Residue replacements in a minibinder against a nitroreductase family protein

The target is a nitroreductase family protein from Tritrichomonadida, and the sequence used may be one domain of it.

Target sequence: MFEAIEQRRTCRSFDASRKIPREVLEKIANAGVVTPTGVDAQSFDLFVVSKQETLDKVAESALGHLPAPFTDRGYTKDQIFYHAPTVIFIVPARTDREDCVNYDLRIIADSICIAAQLNGVNSAIIGLASCAPSDELKQILGLPNEATAVGVALGYAAADWKPQPKDM

Starting minibinder, 83 residues: SPADLPVRAVSVGSQPTVLVDGERPRLIQVIDEHLVIFYLRRDGRRHRIRAVLRQVPSDDPDRPRFEVESYEADGEIYPGQPQ

Co-folded model of the target and the binder:
């Protein structure tokens, strides 16, 4: 586990043709569910999406609402998730504890990334997914409530990916 | 024993979810697979429940209905209870 924390790097180029075995994906997602959070009733659900049509709709929604300076970078819908074949969306299940929500979202996302590394799976936390408006995200994913979500892209690195060095 | 867990499928919008004793647990939902995973604590132990849901006939096509087809707990598979 300690080595996974030291070795994990954000992957920004995935091999879209390599799928994660379902059993491995369930192990990775379970880490997000068992992660302690700052609120008692805890309160995030995980939505695992591997259907490309659904991922494309989220990416197109986010593209329509990118903030500057990101509008100048020429993102396409395929690049919002770096071609990852699977994304886990972390979604608040309650809205009455907003003071802890963003803090807890990051804790859960980091736990998913470490669990991915432990299973030989590459990951990236996708901040630009939050650019999709909450009403559009609700419609696309079939969420119970409008909510801001964080995405974690999961897959295997493309052959041309080079991890950036950590400052250690 | 997990043989008679009080797990019910319900719909939220177009997606299924589950209630356990009438309350929604913290869960993992695999979109488009009708699969819900959650944890229950019993006798000081945490049990992982993997519930497969099936869509059943609904009189409103915008409000699909679901029920628990089966669930796995502690390595064993149990049928869902009628709803």
């Amino acid at each position: 586990m300690f080595e996974a924390i030291e070795q994990r790097r954000t992957c920004r180029s995935f091999d879209a043709s390599r799928k994660i075995p379902r059993e491995v994906l369930e192990k990775i997602a379970n880490a997000g569910v068992v992660t302690p959070t700052g609120v008692d009733a805890q309160s995030f659900d995980l939505f695992v999406v591997s259907k490309q049509e659904t991922l494309d709709k989220v990416a197109e929604s986010a593209l329509g609402h990118l903030p500057a300076p990101f509008t100048d970078r020429g993102y396409t819908k395929d690049q919002i998730f770096y071609h990852a074949p699977t994304v886990i969306f972390i979604v608040p299940a309650r809205t009455d504890r907003e003071d802890c929500v963003n803090y807890d979202l990051r804790i859960i996302a980091d736990s998913i990334c470490i669990a991915a590394q432990l299973n030989g799976v590459n990951s990236a936390i996708i901040g630009l997914a939050s650019c999709a408006p909450s009403d559009e995200l609700k419609q696309i994913l079939g969420l119970p409530n409008e909510a801001t979500a964080v995405g974690v892209a999961l897959g295997y690195a493309a052959a041309d990916w080079k991890p950036q060095p950590k400052d250690m | 024993s997990p043989a008679d867990l009080p797990v019910r499928a319900v719909s939220v919008g177009s997606q299924p979810t589950v209630l356990v004793d009438g309350e929604r647990p913290r869960l993992i939902q695999v979109i488009d697979e009708h699969l819900v995973i959650f944890y229950l604590r019993r006798d000081g132990r945490r049990h992982r429940i993997r519930a497969v849901l099936r869509q059943v006939p609904s009189d409103d096509p915008d409000r699909p209905r679901f029920e628990v087809e089966s669930y796995e707990a502690d390595g064993e598979i149990y049928p869902g209870q009628p709803q």

The site on the target combines an exposed strand edge around Asp45 to Val48, a helix carrying Arg22, Glu26, Asn30 and Val33, and a loop from Gly142 to Pro144. The binder's third strand pairs with that edge, while its fourth and fifth strands face the helix. Each variant is built on the best design so far, called the template, and compared with it. All structures and binding effects here are computed predictions, which only experiments could confirm.

1. G13N, in a binder loop, scores above the starting design. Glycine has no lasting contact with the target, whereas asparagine rests against target Gly142 and hydrogen-bonds to the backbone of Leu143. A short amide side chain seems well suited to this loop's exposed backbone. The variant becomes the template.

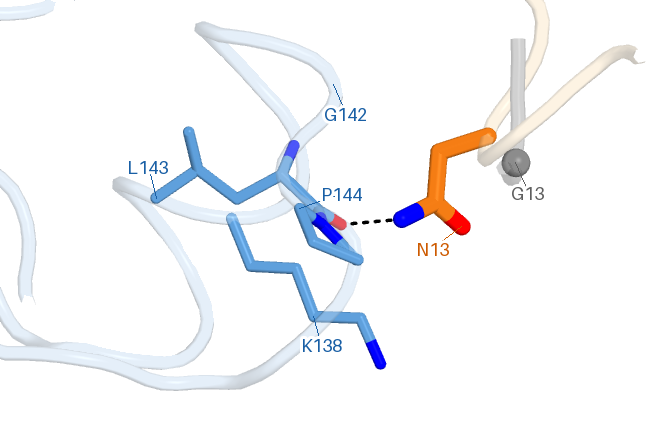
G13N beside target Lys138, Gly142, Leu143 and Pro144, with the old side chain in gray, the new one in orange and target residues in blue. Dashes in these pictures mark polar contacts in a single prediction; some don't hold up in repeat predictions, and the text doesn't count them.

2. Q29P, in the binder's third strand, falls far below the template. Gln29 forms backbone hydrogen bonds with target Leu46 and Val48 and lies against Phe47; with proline, no reliable binding arrangement is predicted. Proline lacks a backbone NH and restricts the chain's shape, which probably disrupts the strand pairing.

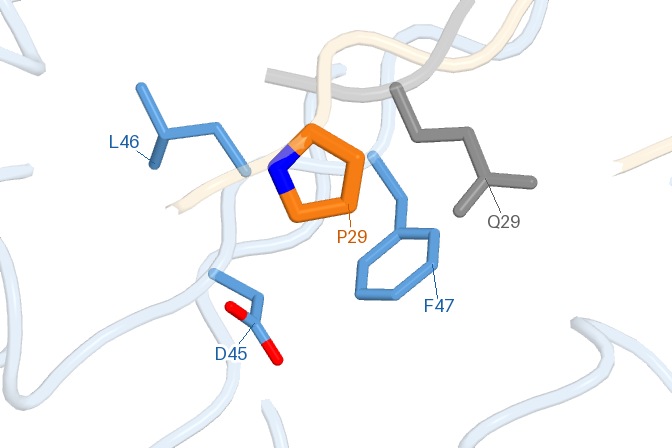
Q29P with target Asp45, Leu46 and Phe47.

3. N13E/P25R changes two binder loop positions and scores far below the template. Glu13 still touches target Gly142 but loses the hydrogen bond to Leu143. Pro25 only grazes target Asp45, and arginine finds no steady partner there. Binder Leu27 also loses a backbone hydrogen bond to Asp45. The lost bonds may outweigh new packing nearby, though neither replacement can be singled out.

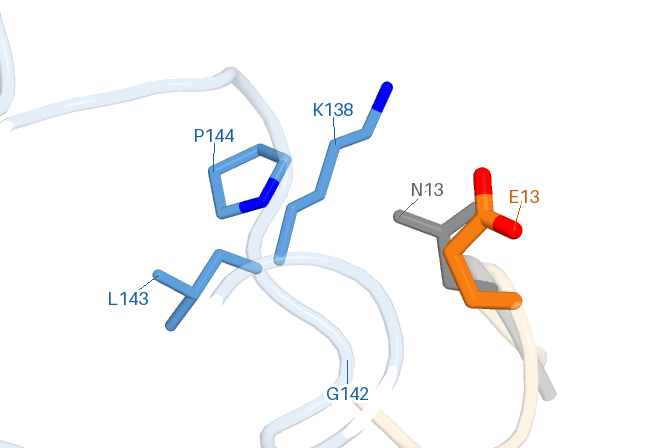
N13E near target Lys138, Gly142, Leu143 and Pro144.

4. With Y39I, in the binder's fourth strand, the score drops far below the template's. Tyrosine hydrogen-bonds to target Asn30 and leans on Val33 and Val34, while the shorter, nonpolar isoleucine keeps none of this. The binder shifts, altering the strand pairing and pulling its Val12 and Asn13 off the target loop. Tyrosine's reach and hydroxyl appear to help hold the whole binder in place.

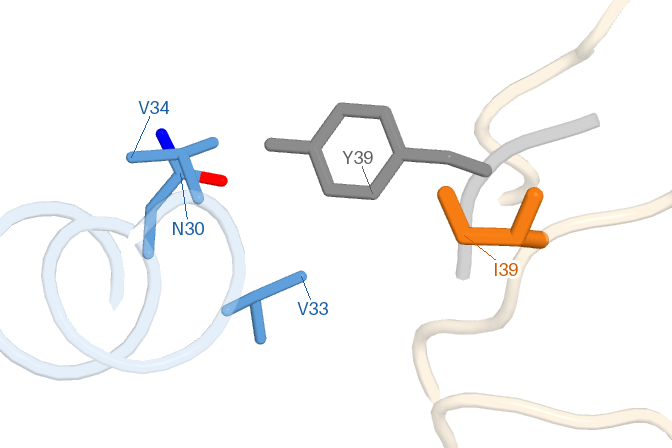
Y39I with target Asn30, Val33 and Val34.

5. V30L/R48K, in the binder's third and fifth strands, scores above the template. Leu30 meets target Val48 as valine does, perhaps filling the space better. Lys48 gives up arginine's salt bridge to target Glu26 and just brushes Asn30. Elsewhere, binder Ile28 gains contact with Asn30 and Ile31 loses contact with target Val49. These contacts do not clearly explain the gain or assign it to either replacement. Both are carried forward in the new template.

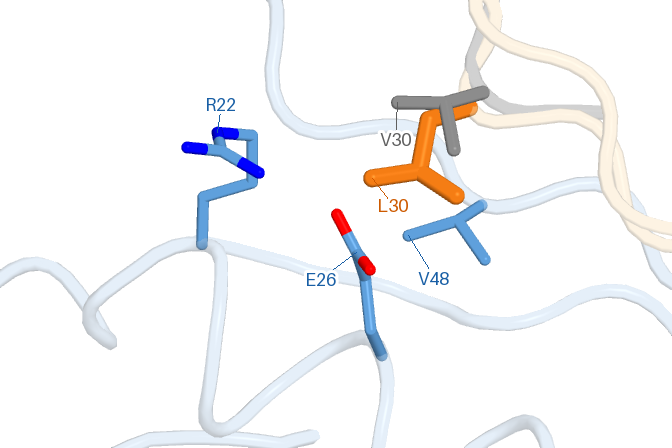
V30L among target Arg22, Glu26 and Val48.

6. L27N, in the binder's third strand, scores level with the template, which is retained. Asparagine loses leucine's packing against target Asp45 but keeps the backbone hydrogen bonds to Asp45 and Leu46. This suggests that the position contributes mainly through its backbone.

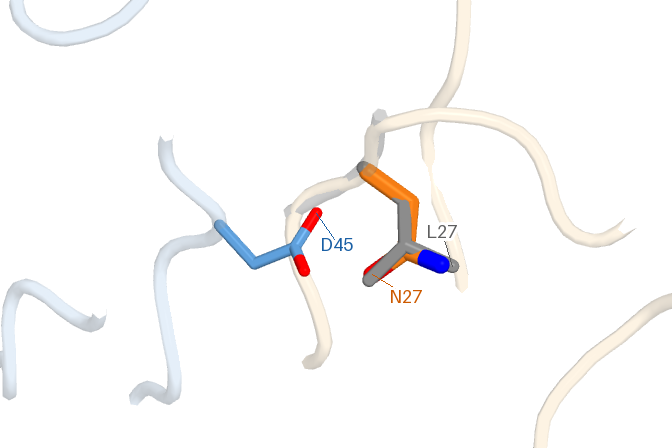
L27N next to target Asp45.

7. V12W/L35Y puts aromatic rings in the binder's first and fourth strands and lands far below the template. Trp12 touches target Pro144 just as valine does. Tyr35 exchanges leucine's packing against target Glu26 for a hydrogen bond to it. Binder Arg26 loses its salt bridge to target Asp45, and Ile28 loses contact with Asn30. The added bulk may disturb the fit, but which ring is responsible is unclear.

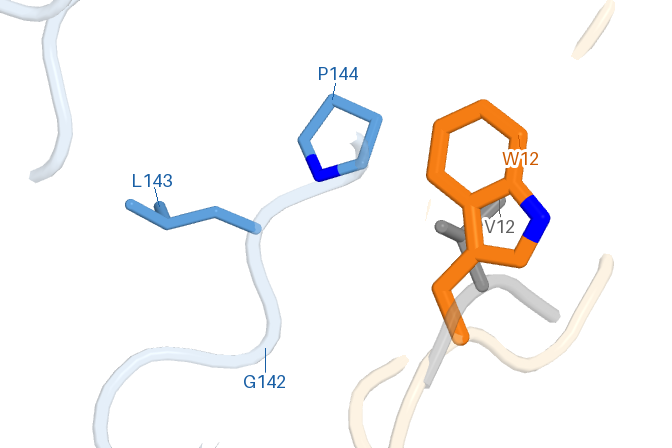
V12W with target Gly142, Leu143 and Pro144.

8. Q29V, in the binder's third strand, scores far below the template. Valine touches target Leu46 but loses glutamine's contact with Phe47 and the backbone hydrogen bonds to Leu46 and Val48. The binder moves, and its Ile28 pairs with Leu46 instead. Valine normally suits strands, so glutamine's longer reach across Phe47 may be what keeps this pairing aligned.

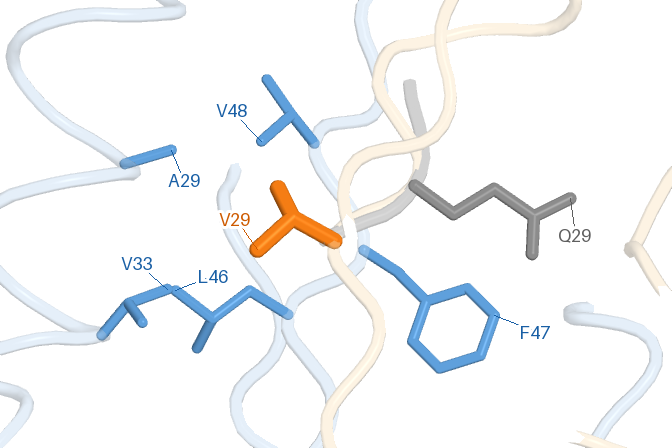
Q29V with target Ala29, Val33, Leu46, Phe47 and Val48.

9. R50K, in the binder's fifth strand, comes in below the template. Lysine keeps the salt bridge to target Glu26 and avoids arginine's close approach to the like-charged Arg22. However, it loses arginine's packing against Glu26, and binder Ile28 parts from target Asn30. The broad, flat end of arginine may offer a fit that charge alone cannot.

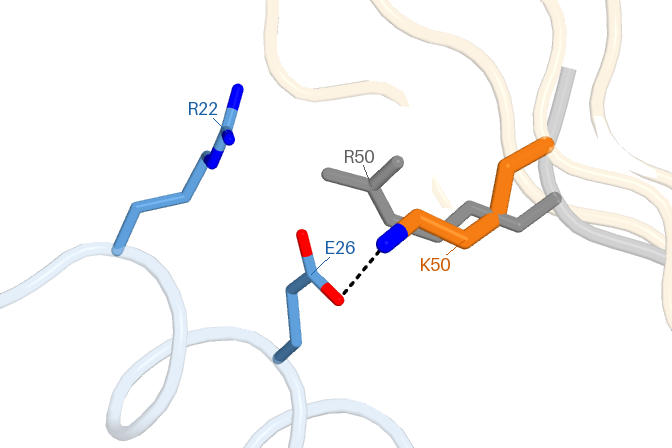
R50K near target Arg22 and Glu26.

10. For L35K, in the binder's fourth strand, the score is far below the template's. Leucine lies against target Glu26, but lysine forms no salt bridge there and settles beside the positive Arg22. Binder Arg26 also loses its salt bridge to target Asp45. Charge repulsion probably compounds the loss of leucine's fit.

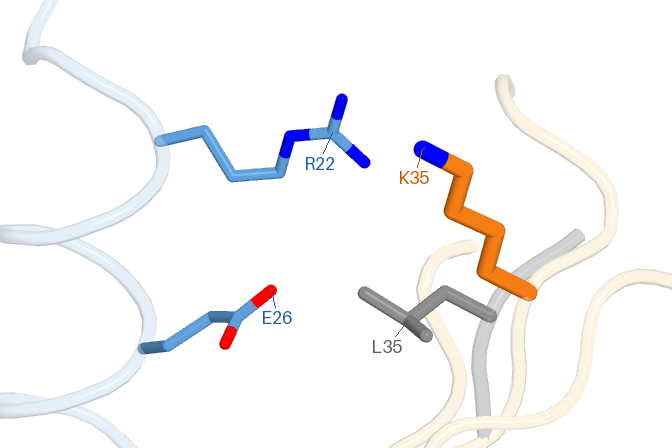
L35K near target Arg22 and Glu26.

11. L27M, in the binder's third strand, scores about the same as the template and is not adopted. Like asparagine, methionine preserves the backbone hydrogen bonds to target Asp45 and Leu46 without leucine's side-chain packing. Quite different neutral side chains thus seem acceptable here.

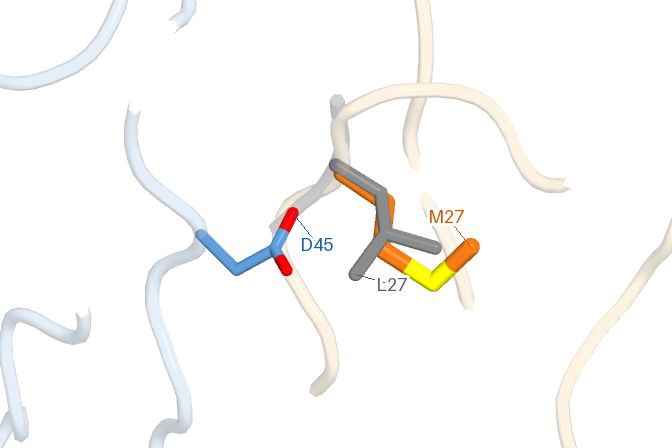
L27M next to target Asp45.

12. V52F, in the binder's fifth strand, lifts the score above the template's. Valine makes no steady contact with the target, while phenylalanine reaches target Arg22. An aromatic face can lie favorably against arginine's chain and charged tip, a plausible source of the gain. This variant becomes the template.

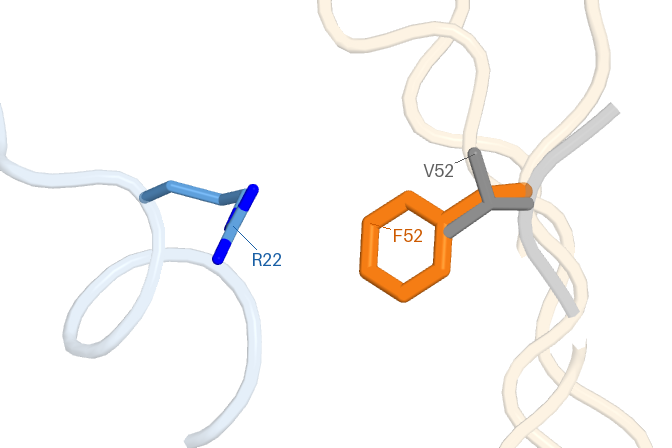
V52F beside target Arg22.

13. L27E, in the binder's third strand, scores far below the template. Leucine sits against target Asp45 and pairs with the strand edge, but the glutamate variant cannot be placed on the target with confidence. Since neutral asparagine and methionine are tolerated, repulsion from Asp45, and perhaps target Asp40, is a likely cause.

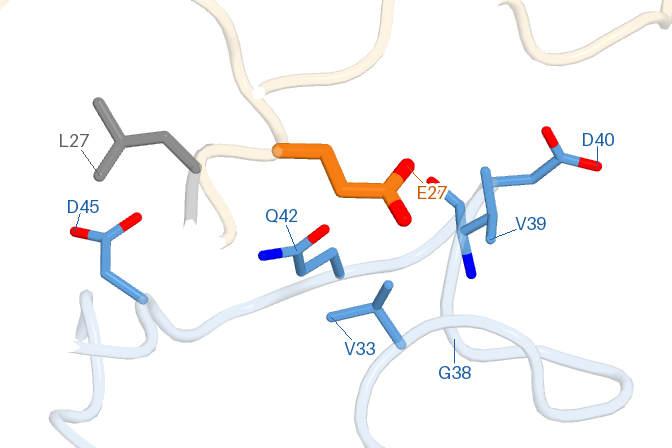
L27E laid onto the earlier design's pose, with target Val33, Val39, Asp40, Gln42 and Asp45.

14. L27S/L30V shortens two side chains in the binder's third strand and scores below the template. Ser27 keeps the backbone bonds to target Asp45 and Leu46 but loses leucine's packing, and Val30 still touches target Val48. Binder Tyr39 loses contact with target Val39, while Glu33 gains a salt bridge to target Arg22. Given the tolerance for other neutral residues at position 27, the loss of Leu30 may matter, but serine is never tested alone.

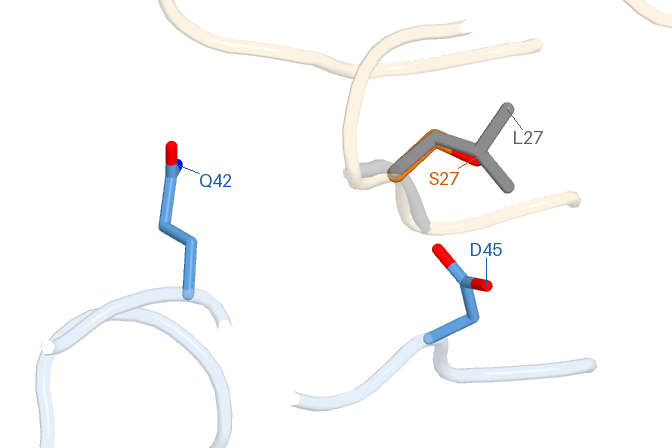
L27S with target Gln42 and Asp45.

15. I28Q/F52Y, in the binder's third and fifth strands, ends up far below the template. Ile28 nestles among target Ala29, Asn30, Val33 and Leu46, and Phe52 lies against Arg22; the variant has no dependable predicted placement. A polar amide in that largely hydrophobic patch is the likelier problem, although the hydroxyl added at position 52 cannot be excluded.

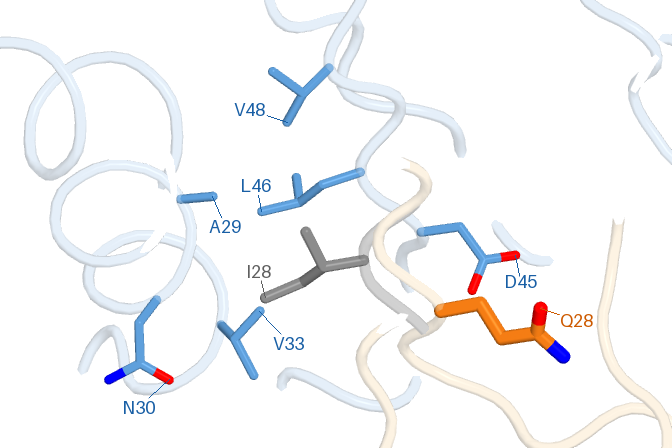
I28Q among target Ala29, Asn30, Val33, Asp45, Leu46 and Val48.

16. L35M, in the binder's fourth strand, scores below the template. Methionine lies against target Glu26 as leucine does, and binder Leu30 gains contact with target Arg22, so the contacts do not explain the decline. Leucine's compact, branched shape may simply fit better than the longer side chains tried here.

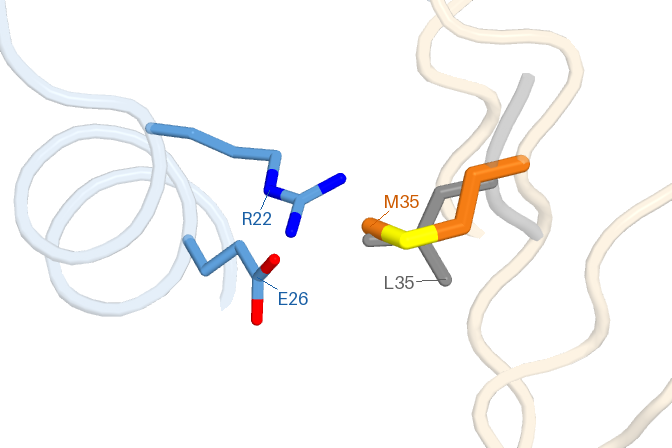
L35M near target Arg22 and Glu26.

17. I37Y, also in the binder's fourth strand, gives a score below the template's. Tyrosine keeps isoleucine's contact with target Glu26, adds a hydrogen bond to it and reaches Asn30. However, binder Tyr39 loses its hydrogen bond to Asn30, which now bonds to binder Lys48, and Val12 leaves target Pro144. The larger ring seems to gain its contacts at the expense of more useful ones.

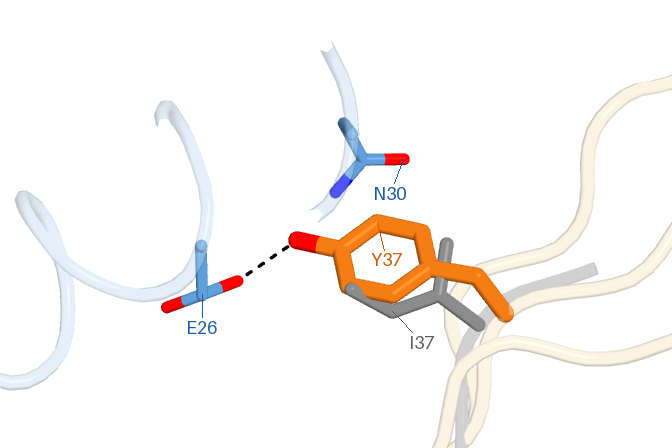
I37Y with target Glu26 and Asn30.

18. Y39M/R50H, in the binder's fourth and fifth strands, scores far below the template. Met39 loses tyrosine's hydrogen bond to target Asn30 and its contact with target Val39. His50 replaces the salt bridge to target Glu26 with a hydrogen bond. Both positions fare poorly when changed alone to other residues, so each replacement may contribute.

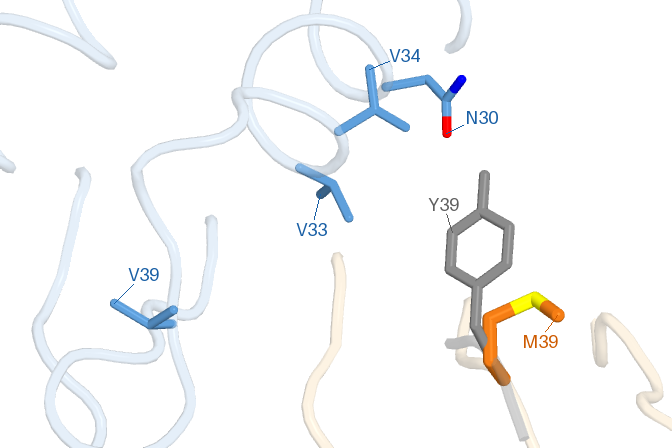
Y39M with target Asn30, Val33, Val34 and Val39.

The best design overall is variant 12, which carries G13N/V30L/R48K/V52F and scores far above the starting design, with a confidently predicted interface.

Final sequence: SPADLPVRAVSVNSQPTVLVDGERPRLIQLIDEHLVIFYLRRDGRRHKIRAFLRQVPSDDPDRPRFEVESYEADGEIYPGQPQ

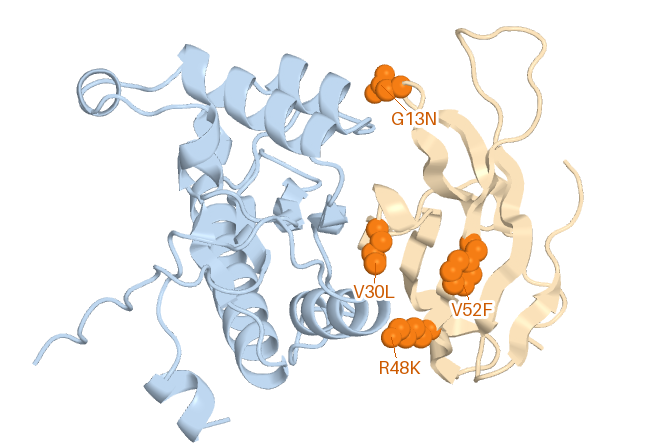
The final complex, with the target in pale blue, the binder in pale orange and side chains that differ from the start as orange spheres.

For this target, the predictions favor a binder whose backbone at positions 27, 29 and 31 pairs with the target strand from Asp45 to Val48. Position 27 accepts leucine, asparagine or methionine, but not glutamate. Position 29 does best with glutamine across target Phe47, and poorly with proline or valine. Hydrophobic Ile28 and Leu30 complete the strand in the best design, though neither is tested in isolation.

Against the target helix, the predictions favor binder Tyr39 bonding to Asn30, Arg50 forming a salt bridge with Glu26, and the compact Leu35 and Ile37 resting against that same glutamate. At the margins, they reward binder Asn13 bonding to the backbone of target Leu143 and an aromatic Phe52 against target Arg22. The changes to avoid are those that upset the strand pairing, remove Tyr39, put acid beside target Asp45, or place lysine or a longer side chain at binder position 35. An extra hydrogen bond is unlikely to help if it displaces the contacts around it.